The target was the tail completion protein gp17 from Novosphingobium.

Target sequence: METALRRRLMDAAPVTQLTATWEGFPCIFWSVRPDGSPFPAIVLTLVYDDRSQNFAGFNTFRSSRVQIDCYALDYPTVAALREAVIAAVVPEPAAEIQGVRFLRAFINTVVDRGDQTDTGFVHRQLMDITVWHDA

Starting minibinder sequence: SRLTTLEMVIFYQAAILVNGPGHPLNARFRRIMQDLFRKMTPAERRDYLRNGDRYVAERAEAMRRAQ

Here is the predicted structure of the unmutated complex.
Amino acid sequence: METALRRRLMDAAPVTQLTATWEGFPCIFWSVRPDGSPFPAIVLTLVYDDRSQNFAGFNTFRSSRVQIDCYALDYPTVAALREAVIAAVVPEPAAEIQGVRFLRAFINTVVDRGDQTDTGFVHRQLMDITVWHDA
Amino acid sequence: SRLTTLEMVIFYQAAILVNGPGHPLNARFRRIMQDLFRKMTPAERRDYLRNGDRYVAERAEAMRRAQ
């Protein structure tokens, strides 16, 4: 699921149109954003991975709790990036990417957490989401 | 034989996925990955950005089968 979710965002033009590029690729990273990569950027972190109860003869259902951090150098950009990510992961019926079938996602919380750096303030919109999938 | 910088990044990223959320080593592994990113050649960086998801998934699956 983890790498398939990143791929889902990489394939969403509204998302990739807003991220910076690094070495020709959108700045969308799993677990760690490499130092020196440009903003705007997205970092995905697995927070919790819970398996639905499995009964004999029933399909196995999984839910994952993922933190999605959107970063940008100004608030309108980070807010737009946040909304593009929500649109890419939340509303659609089932999608299958890299053998993972995505069913639905819920936004649990959204938190604004910016940081002052040497080059200025970096806006961060942290989303905590639950993703339901069957692979 | 010696692992390349890219292969080490893939190893630690896959280990974080296998360890699962909240594992006490994951923060250390993320710091190691950050140090390794600074050492990557431009060619390794492009390969990571292009293919890293696949490499990590394959390595994580191999680690799970070995457990």
């Amino acid at each position: 699921m983890e790498t398939a979710l990143r791929r889902r965002l990489m394939d969403a033009a509204p998302v990739t149109q807003l991220t910076a590029t690094w070495e020709g690729f959108p700045c969308i990273f799993w677990s760690v954003r490499p130092d020196g990569s440009p903003f705007p950027a997205i970092v995905l972190t697995l927070v919790y991975d819970d398996r639905s109860q499995n009964f004999a003869g029933f399909n196995t259902f999984r839910s994952s709790r993922v933190q999605i951090d959107c970063y940008a150098l100004d608030y309108p950009t980070v807010a737009a990036l946040r909304e593009a990510v929500i649109a890419a992961v939340v509303p659609e019926p089932a999608a299958e990417i890299q053998g993972v079938r995505f069913l639905r996602a819920f936004i649990n919380t959204v938190v604004d957490r910016g940081d002052q750096t040497d080059t200025g303030f970096v806006h961060r919109q942290l989303m905590d989401i639950t993703v339901w999938h069957d692979a | 034989s010696r692992l390349t910088t890219l292969e080490m990044v893939i190893f630690y990223q896959a280990a974080i996925l296998v360890n699962g959320p909240g594992h006490p080593l994951n923060a250390r592994f993320r710091r190691i990955m950050q140090d390794l990113f600074r050492k990557m050649t431009p060619a390794e960086r492009r390969d990571y950005l292009r293919n890293g998801d696949r490499y990590v998934a394959e390595r994580a699956e191999a680690m799970r089968r070995a457990q």

All structures and effects on binding were computed with a model rather than measured.

## Round 1

The variant carrying Ile16Val, Arg30Met, Arg45Ala and Arg46Tyr was predicted to bind less strongly than the starting design, which remained the template. In the binder, Ile16 had grazed target Ser31, Arg30 had rested against target Val32, and Arg45 and Arg46 had formed salt bridges with target Glu23. Losing both bridges was a plausible cause, but the variant could not be placed reliably on the target.

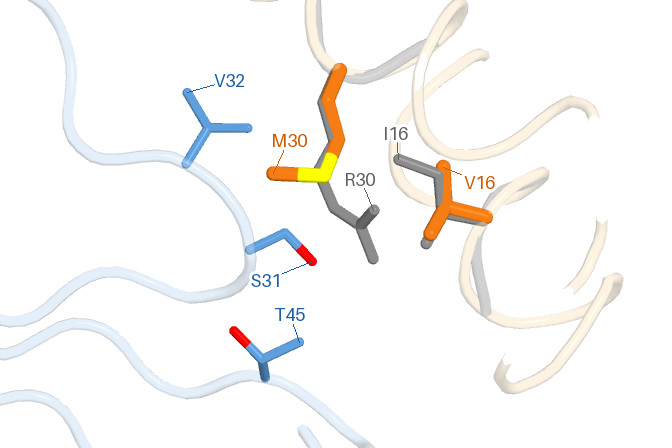
Arg30Met and Ile16Val, overlaid on the template's pose near target Ser31, Val32 and Thr45, with old side chains gray, new ones orange and target residues blue. Only one of the repeated predictions is pictured each time, with dashes for its possible hydrogen bonds; only those that persist from model to model count as bonds in the text.

## Round 2

With Val18Leu, Arg28Gln, Gln34Asn and Arg38Lys, predicted binding became much worse. Binder Gln34 had hydrogen-bonded to the backbone of target Arg33 and Asp35 and to the Asp35 side chain, which also paired with binder Arg38. Asparagine keeps the amide but is one carbon shorter, and may have fallen short of these partners. Positions 18 and 28 had made no lasting contact, and no dependable pose emerged.

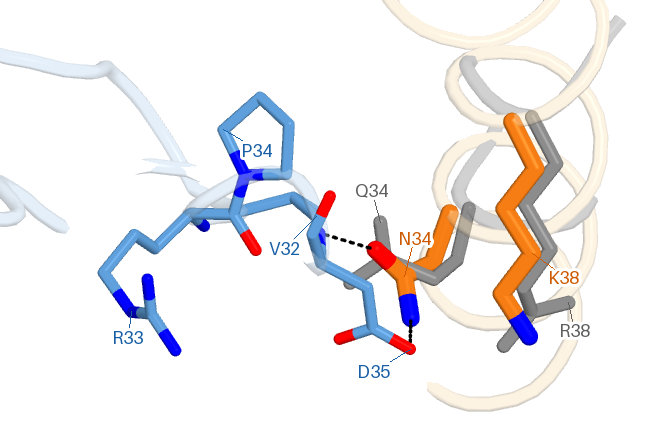
Gln34Asn and Arg38Lys beside target Val32 to Asp35.

## Round 3

The computed verdict on Leu17Tyr, Gln34Arg, Arg45Tyr and Asp53Trp was greatly reduced binding. Neutral aromatic rings could not reproduce the salt bridges from binder Arg45 to target Glu23 and from binder Asp53 to target Arg6. The Gln34 amide was also gone, as was the leucine that had touched target Glu2. With the new pose uncertain, these effects could not be separated.

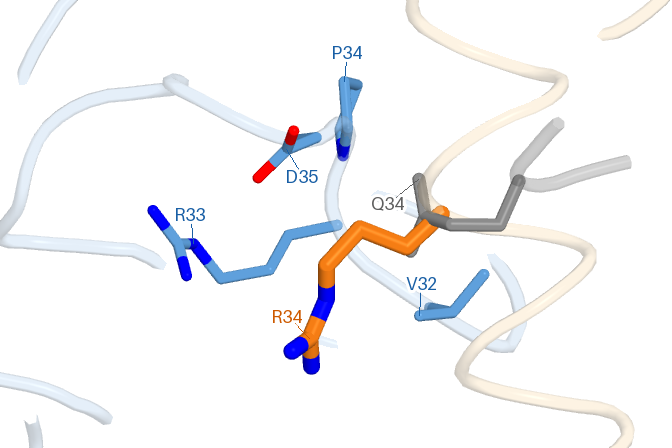
Gln34Arg beside target Val32 to Asp35.

## Round 4

The Asp47Glu variant appeared, in the model, to bind more strongly than the template and replaced it. Neither acid at this position in helix 3 made steady contact with the target. However, the backbone of binder Arg50 gained a hydrogen bond to target Arg7, which suggested an indirect effect on how the helix sat.

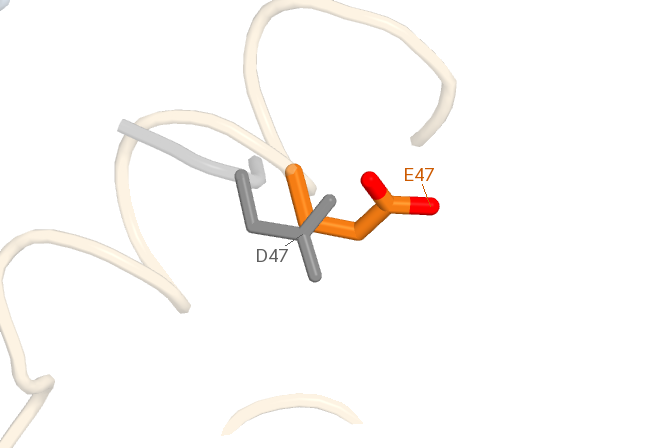
Asp47Glu, with no target residue close enough to be drawn.

## Round 5

When Leu17Asn, Glu44Gln, Arg50Glu and Val56Thr were introduced, predicted binding became much better, and all four were carried forward. The contacts offered little explanation. Binder Glu50 lay against target Phe25 as the arginine had, but without the backbone bond to target Arg7. Asn17 brushed target Leu46 in addition to Glu2, while positions 44 and 56 stayed out of contact.

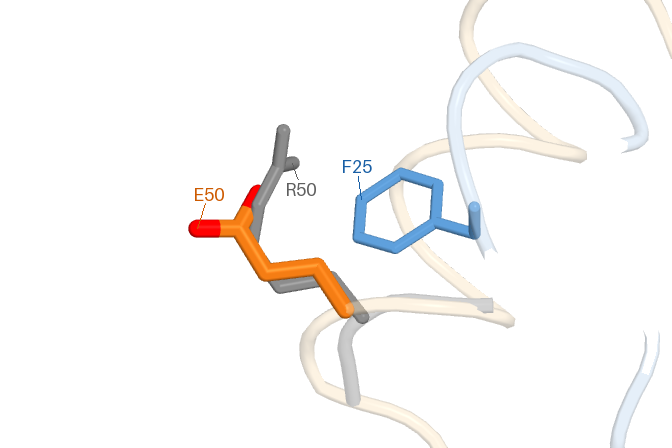
Arg50Glu beside target Phe25.

## Round 6

For Asn17Glu, Arg45Asn, Glu50Ile and Arg54Thr, the prediction was sharply reduced binding. Binder Arg45, in helix 3, had lain against target Trp22 while pairing with Glu23, and asparagine has neither its reach nor its charge. Binder Glu50 had touched target Phe25, whereas the other two contacts had been marginal. No trustworthy pose was available to show which change mattered.

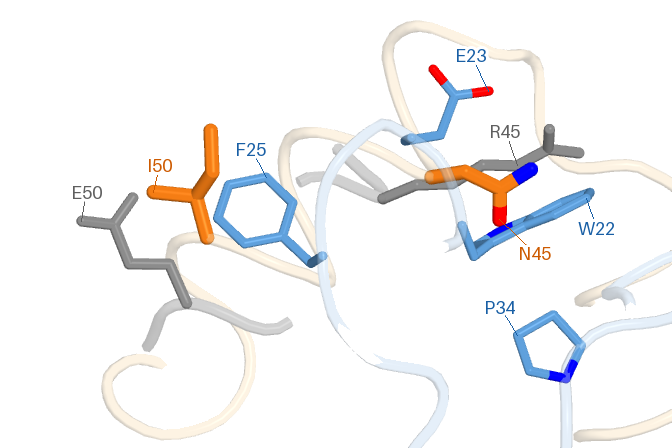
Arg45Asn and Glu50Ile near target Trp22, Glu23 and Phe25.

## Round 7

The Arg30Asn variant was predicted to bind less strongly than the template and was set aside. Both side chains, projecting from helix 2, contacted target Val32, so the contacts did not explain the decline. Arginine's longer chain may have covered the valine better than a short polar amide could.

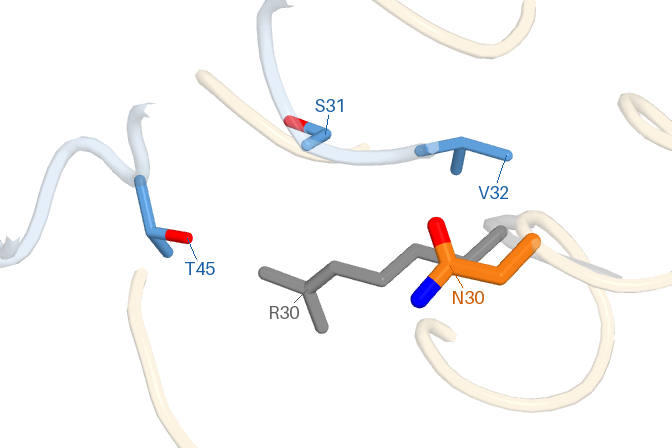
Arg30Asn near target Ser31, Val32 and Thr45.

## Round 8

With Gln13Leu, Arg30Val, Gln34Arg and Arg46His, modelled binding worsened greatly. Leucine could not supply the side-chain hydrogen bond that binder Gln13 had made to target Ser31, and a mostly neutral histidine was unlikely to preserve the salt bridge from Arg46 to target Glu23. Positions 30 and 34 had both contacted target Val32. The variant lacked a reliable pose, and any of these changes could have contributed.

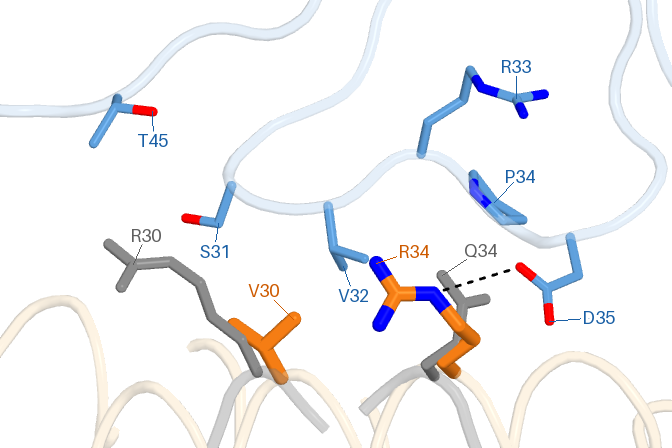
Gln34Arg and Arg30Val beside target Ser31 to Asp35.

## Round 9

The computed verdict on Arg38Lys, Arg45Asn, Arg46Lys and Glu50Gln was much weaker binding. The set replaced the binder arginines that had paired with target Asp35 and Glu23, and neutralized the acid beside target Phe25. Keeping positive charge at positions 38 and 46 was not enough to retain a well-defined pose, although the loss of Arg45 prevented a fair assessment of lysine.

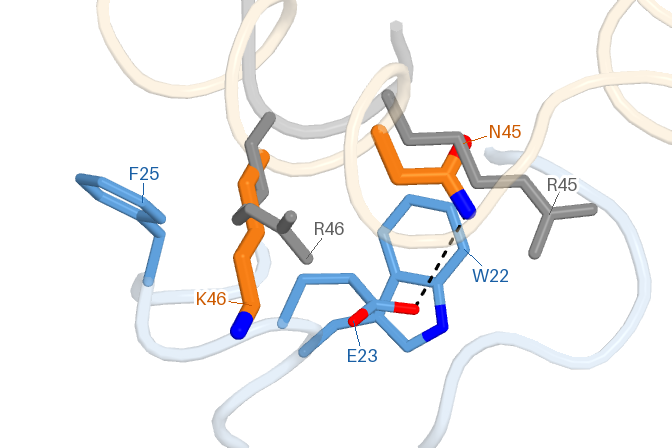
Arg45Asn and Arg46Lys near target Trp22, Glu23 and Phe25.

## Round 10

The variant with Pro21His, Met33Asn, Gln34Glu and Leu49Asp was predicted to bind far less strongly than the template. Binder Leu49 had nestled among target Trp22, Glu23, Phe25 and Phe29, an aromatic and acidic setting probably ill suited to aspartate. Glutamate at position 34 would lack glutamine's hydrogen-bond donor and might repel target Asp35. Packing of Pro21 on target Val47 and Tyr48, and of Met33 on target Val32, was also at risk, though the new contacts were unresolved.

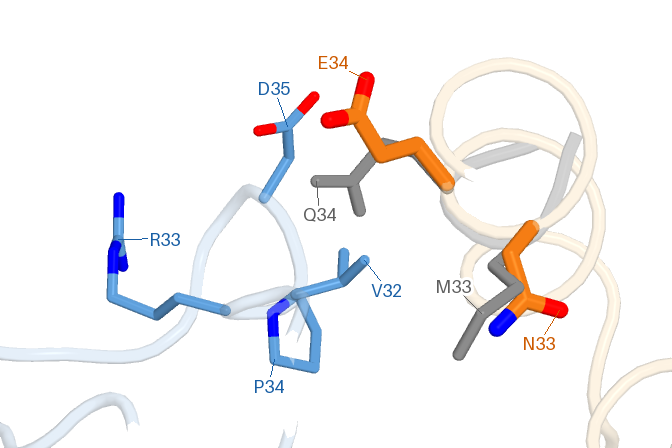
Gln34Glu and Met33Asn, overlaid on the template's pose beside target Val32 to Asp35.

## Round 11

With Arg45Trp alone, predicted binding became much worse. Although the arginine had leaned on target Trp22, an aromatic replacement left the binder without a convincing placement. The site therefore seemed to favor a long, flexible, cationic side chain that could both follow the target's ring and pair with its Glu23.

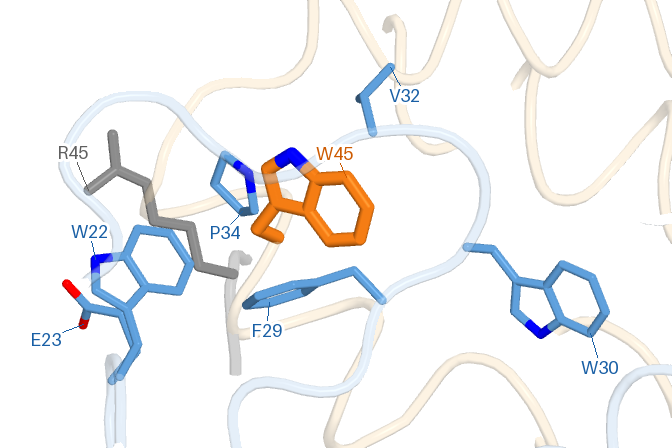
Arg45Trp among target Trp22, Glu23, Phe29 and Trp30.

## Round 12

For Asn19Asp, Gln34Asn, Arg45Thr and Glu50Leu, the model's verdict was greatly reduced binding. Binder Asn19 had made no steady contact, and Glu50 had adjoined target Phe25. The complex was poorly defined, but likely causes were the shortened amide facing target Asp35 and the removal of the Arg45 salt bridge to target Glu23.

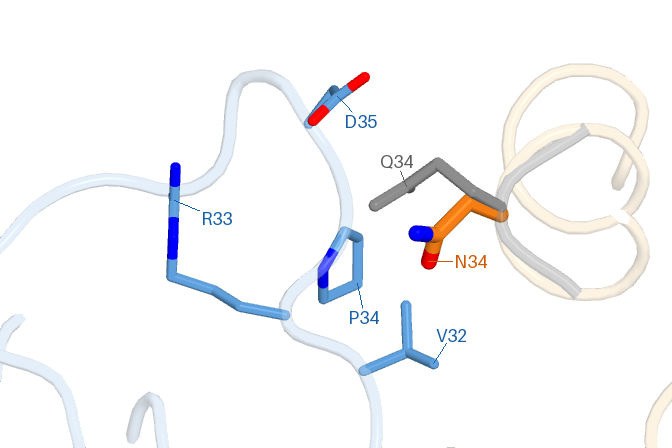
Gln34Asn, overlaid on the template's pose beside target Val32 to Asp35.

## Round 13

The Asn17His, Gln34Tyr, Glu50Arg and Asp53Glu variant appeared, in the model, to bind far more weakly than the template. Tyrosine was unlikely to reproduce the hydrogen bonds of binder Gln34, and a longer acid at position 53 may have fitted target Arg6 less well. Glu50Arg also undid part of round 5. These remained inferences, as no credible pose was found.

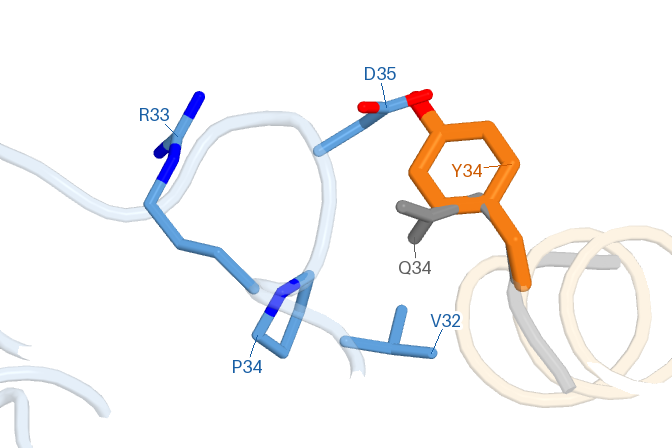
Gln34Tyr, overlaid on the template's pose beside target Val32 to Asp35.

## Round 14

When Gln34Trp was made alone, predicted binding fell steeply. The glutamine had fitted against target Val32, Pro34 and Asp35 while hydrogen-bonding to that loop, whereas the variant could not be positioned with confidence. A slim amide that both donates and accepts hydrogen bonds probably suited the exposed backbone better than a bulky indole.

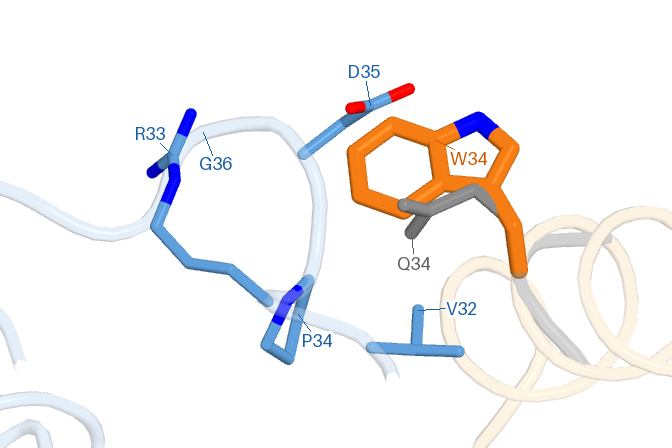
Gln34Trp beside target Val32 to Gly36.

## Round 15

The prediction for Phe37Tyr, Arg38Met, Glu50Met and Asp53Glu was a large loss of binding. Met38 could not form the salt bridge to target Asp35, and Tyr37 added a hydroxyl to a ring that had rested on the target's nonpolar Val32 and Pro34. The other substitutions altered the partners of target Phe25 and Arg6. The pose became uncertain, suggesting that binder Gln34 and Arg45 could not hold the interface unaided.

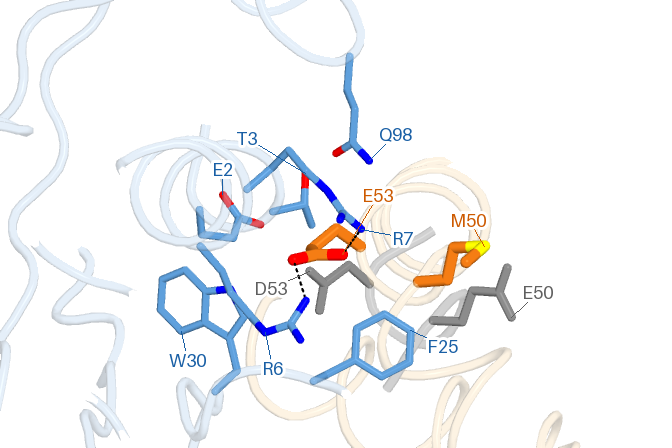
Asp53Glu and Glu50Met near target Thr3, Arg6, Arg7 and Phe25.

## Round 16

The variant carrying Thr4Ser, Asn19Leu, Arg54Glu and Glu61Gly was predicted to bind more strongly and became the template. Only position 54 reached the target, grazing its Thr3 both before and after, so these contacts did not account for the gain. An acid there may have better complemented target Arg6 and Arg7, but that substitution was not tested alone.

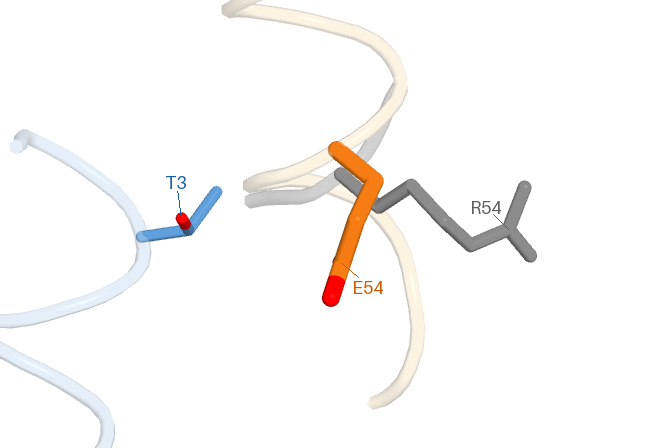
Arg54Glu beside target Thr3.

## Round 17

With Asn17Lys, predicted binding stayed about where it was, and the template was retained. Binder Asn17, in helix 1, had contacted target Leu46, and the longer lysine also reached target Trp30. The additional contact brought no evident benefit.

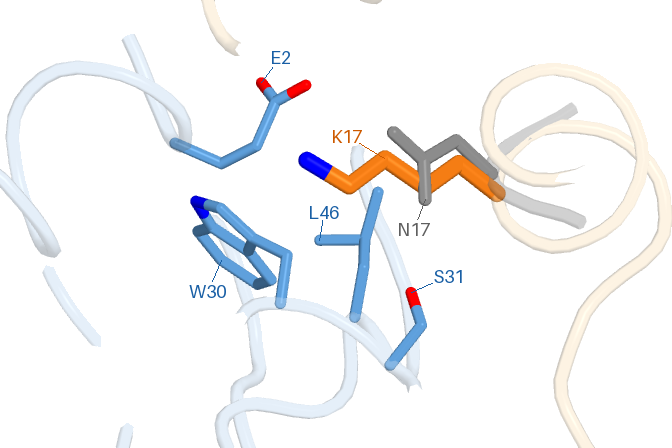
Asn17Lys near target Glu2, Trp30, Ser31 and Leu46.

## The resulting design

The best design came from round 16 and was predicted to bind far more strongly than the starting minibinder, with a confidently modelled interface. It carried Thr4Ser, Leu17Asn, Asn19Leu, Glu44Gln, Asp47Glu, Arg50Glu, Arg54Glu, Val56Thr and Glu61Gly.

Final sequence: SRLSTLEMVIFYQAAINVLGPGHPLNARFRRIMQDLFRKMTPAQRREYLENGDEYTAERAGAMRRAQ

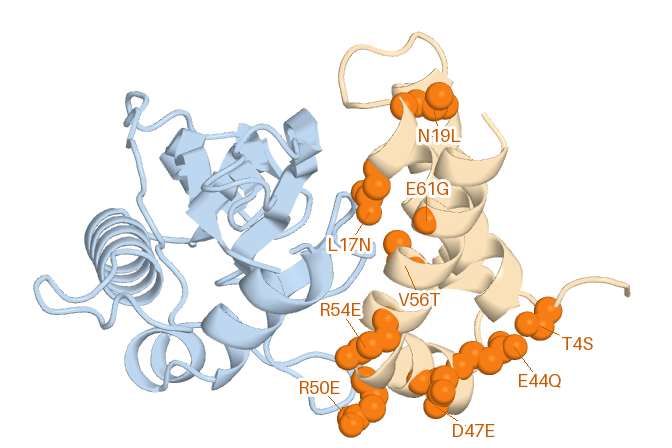
The final complex, with the target pale blue, the binder pale orange and side chains that differ from the start as orange spheres.

The predictions most clearly favored glutamine at binder position 34, hydrogen-bonded to the target loop at Arg33 and Asp35, and arginine at position 45, against target Trp22 and Glu23. Tryptophan alone at either position was very costly, and arginine also outperformed asparagine at position 30.

Support for other positions came only from contacts and combined substitutions. The favored binder placed nonpolar Met33 and Phe37 on target Val32, Leu49 among the target's aromatic rings, and Pro21 on target Thr45 and Val47. Its Gln13 hydrogen-bonded to target Ser31, while its Arg38, Arg46, Asp53 and Arg64 paired with target Asp35, Glu23, Arg6 and Glu2, respectively.

The predictions argued against shortening or enlarging Gln34 and Arg45, removing salt bridges, or putting polar groups in the nonpolar contacts. Predicted gains came from leaving that core intact and changing residues at its edge or outside it, including sets that exchanged arginine for glutamate at binder positions 50 and 54.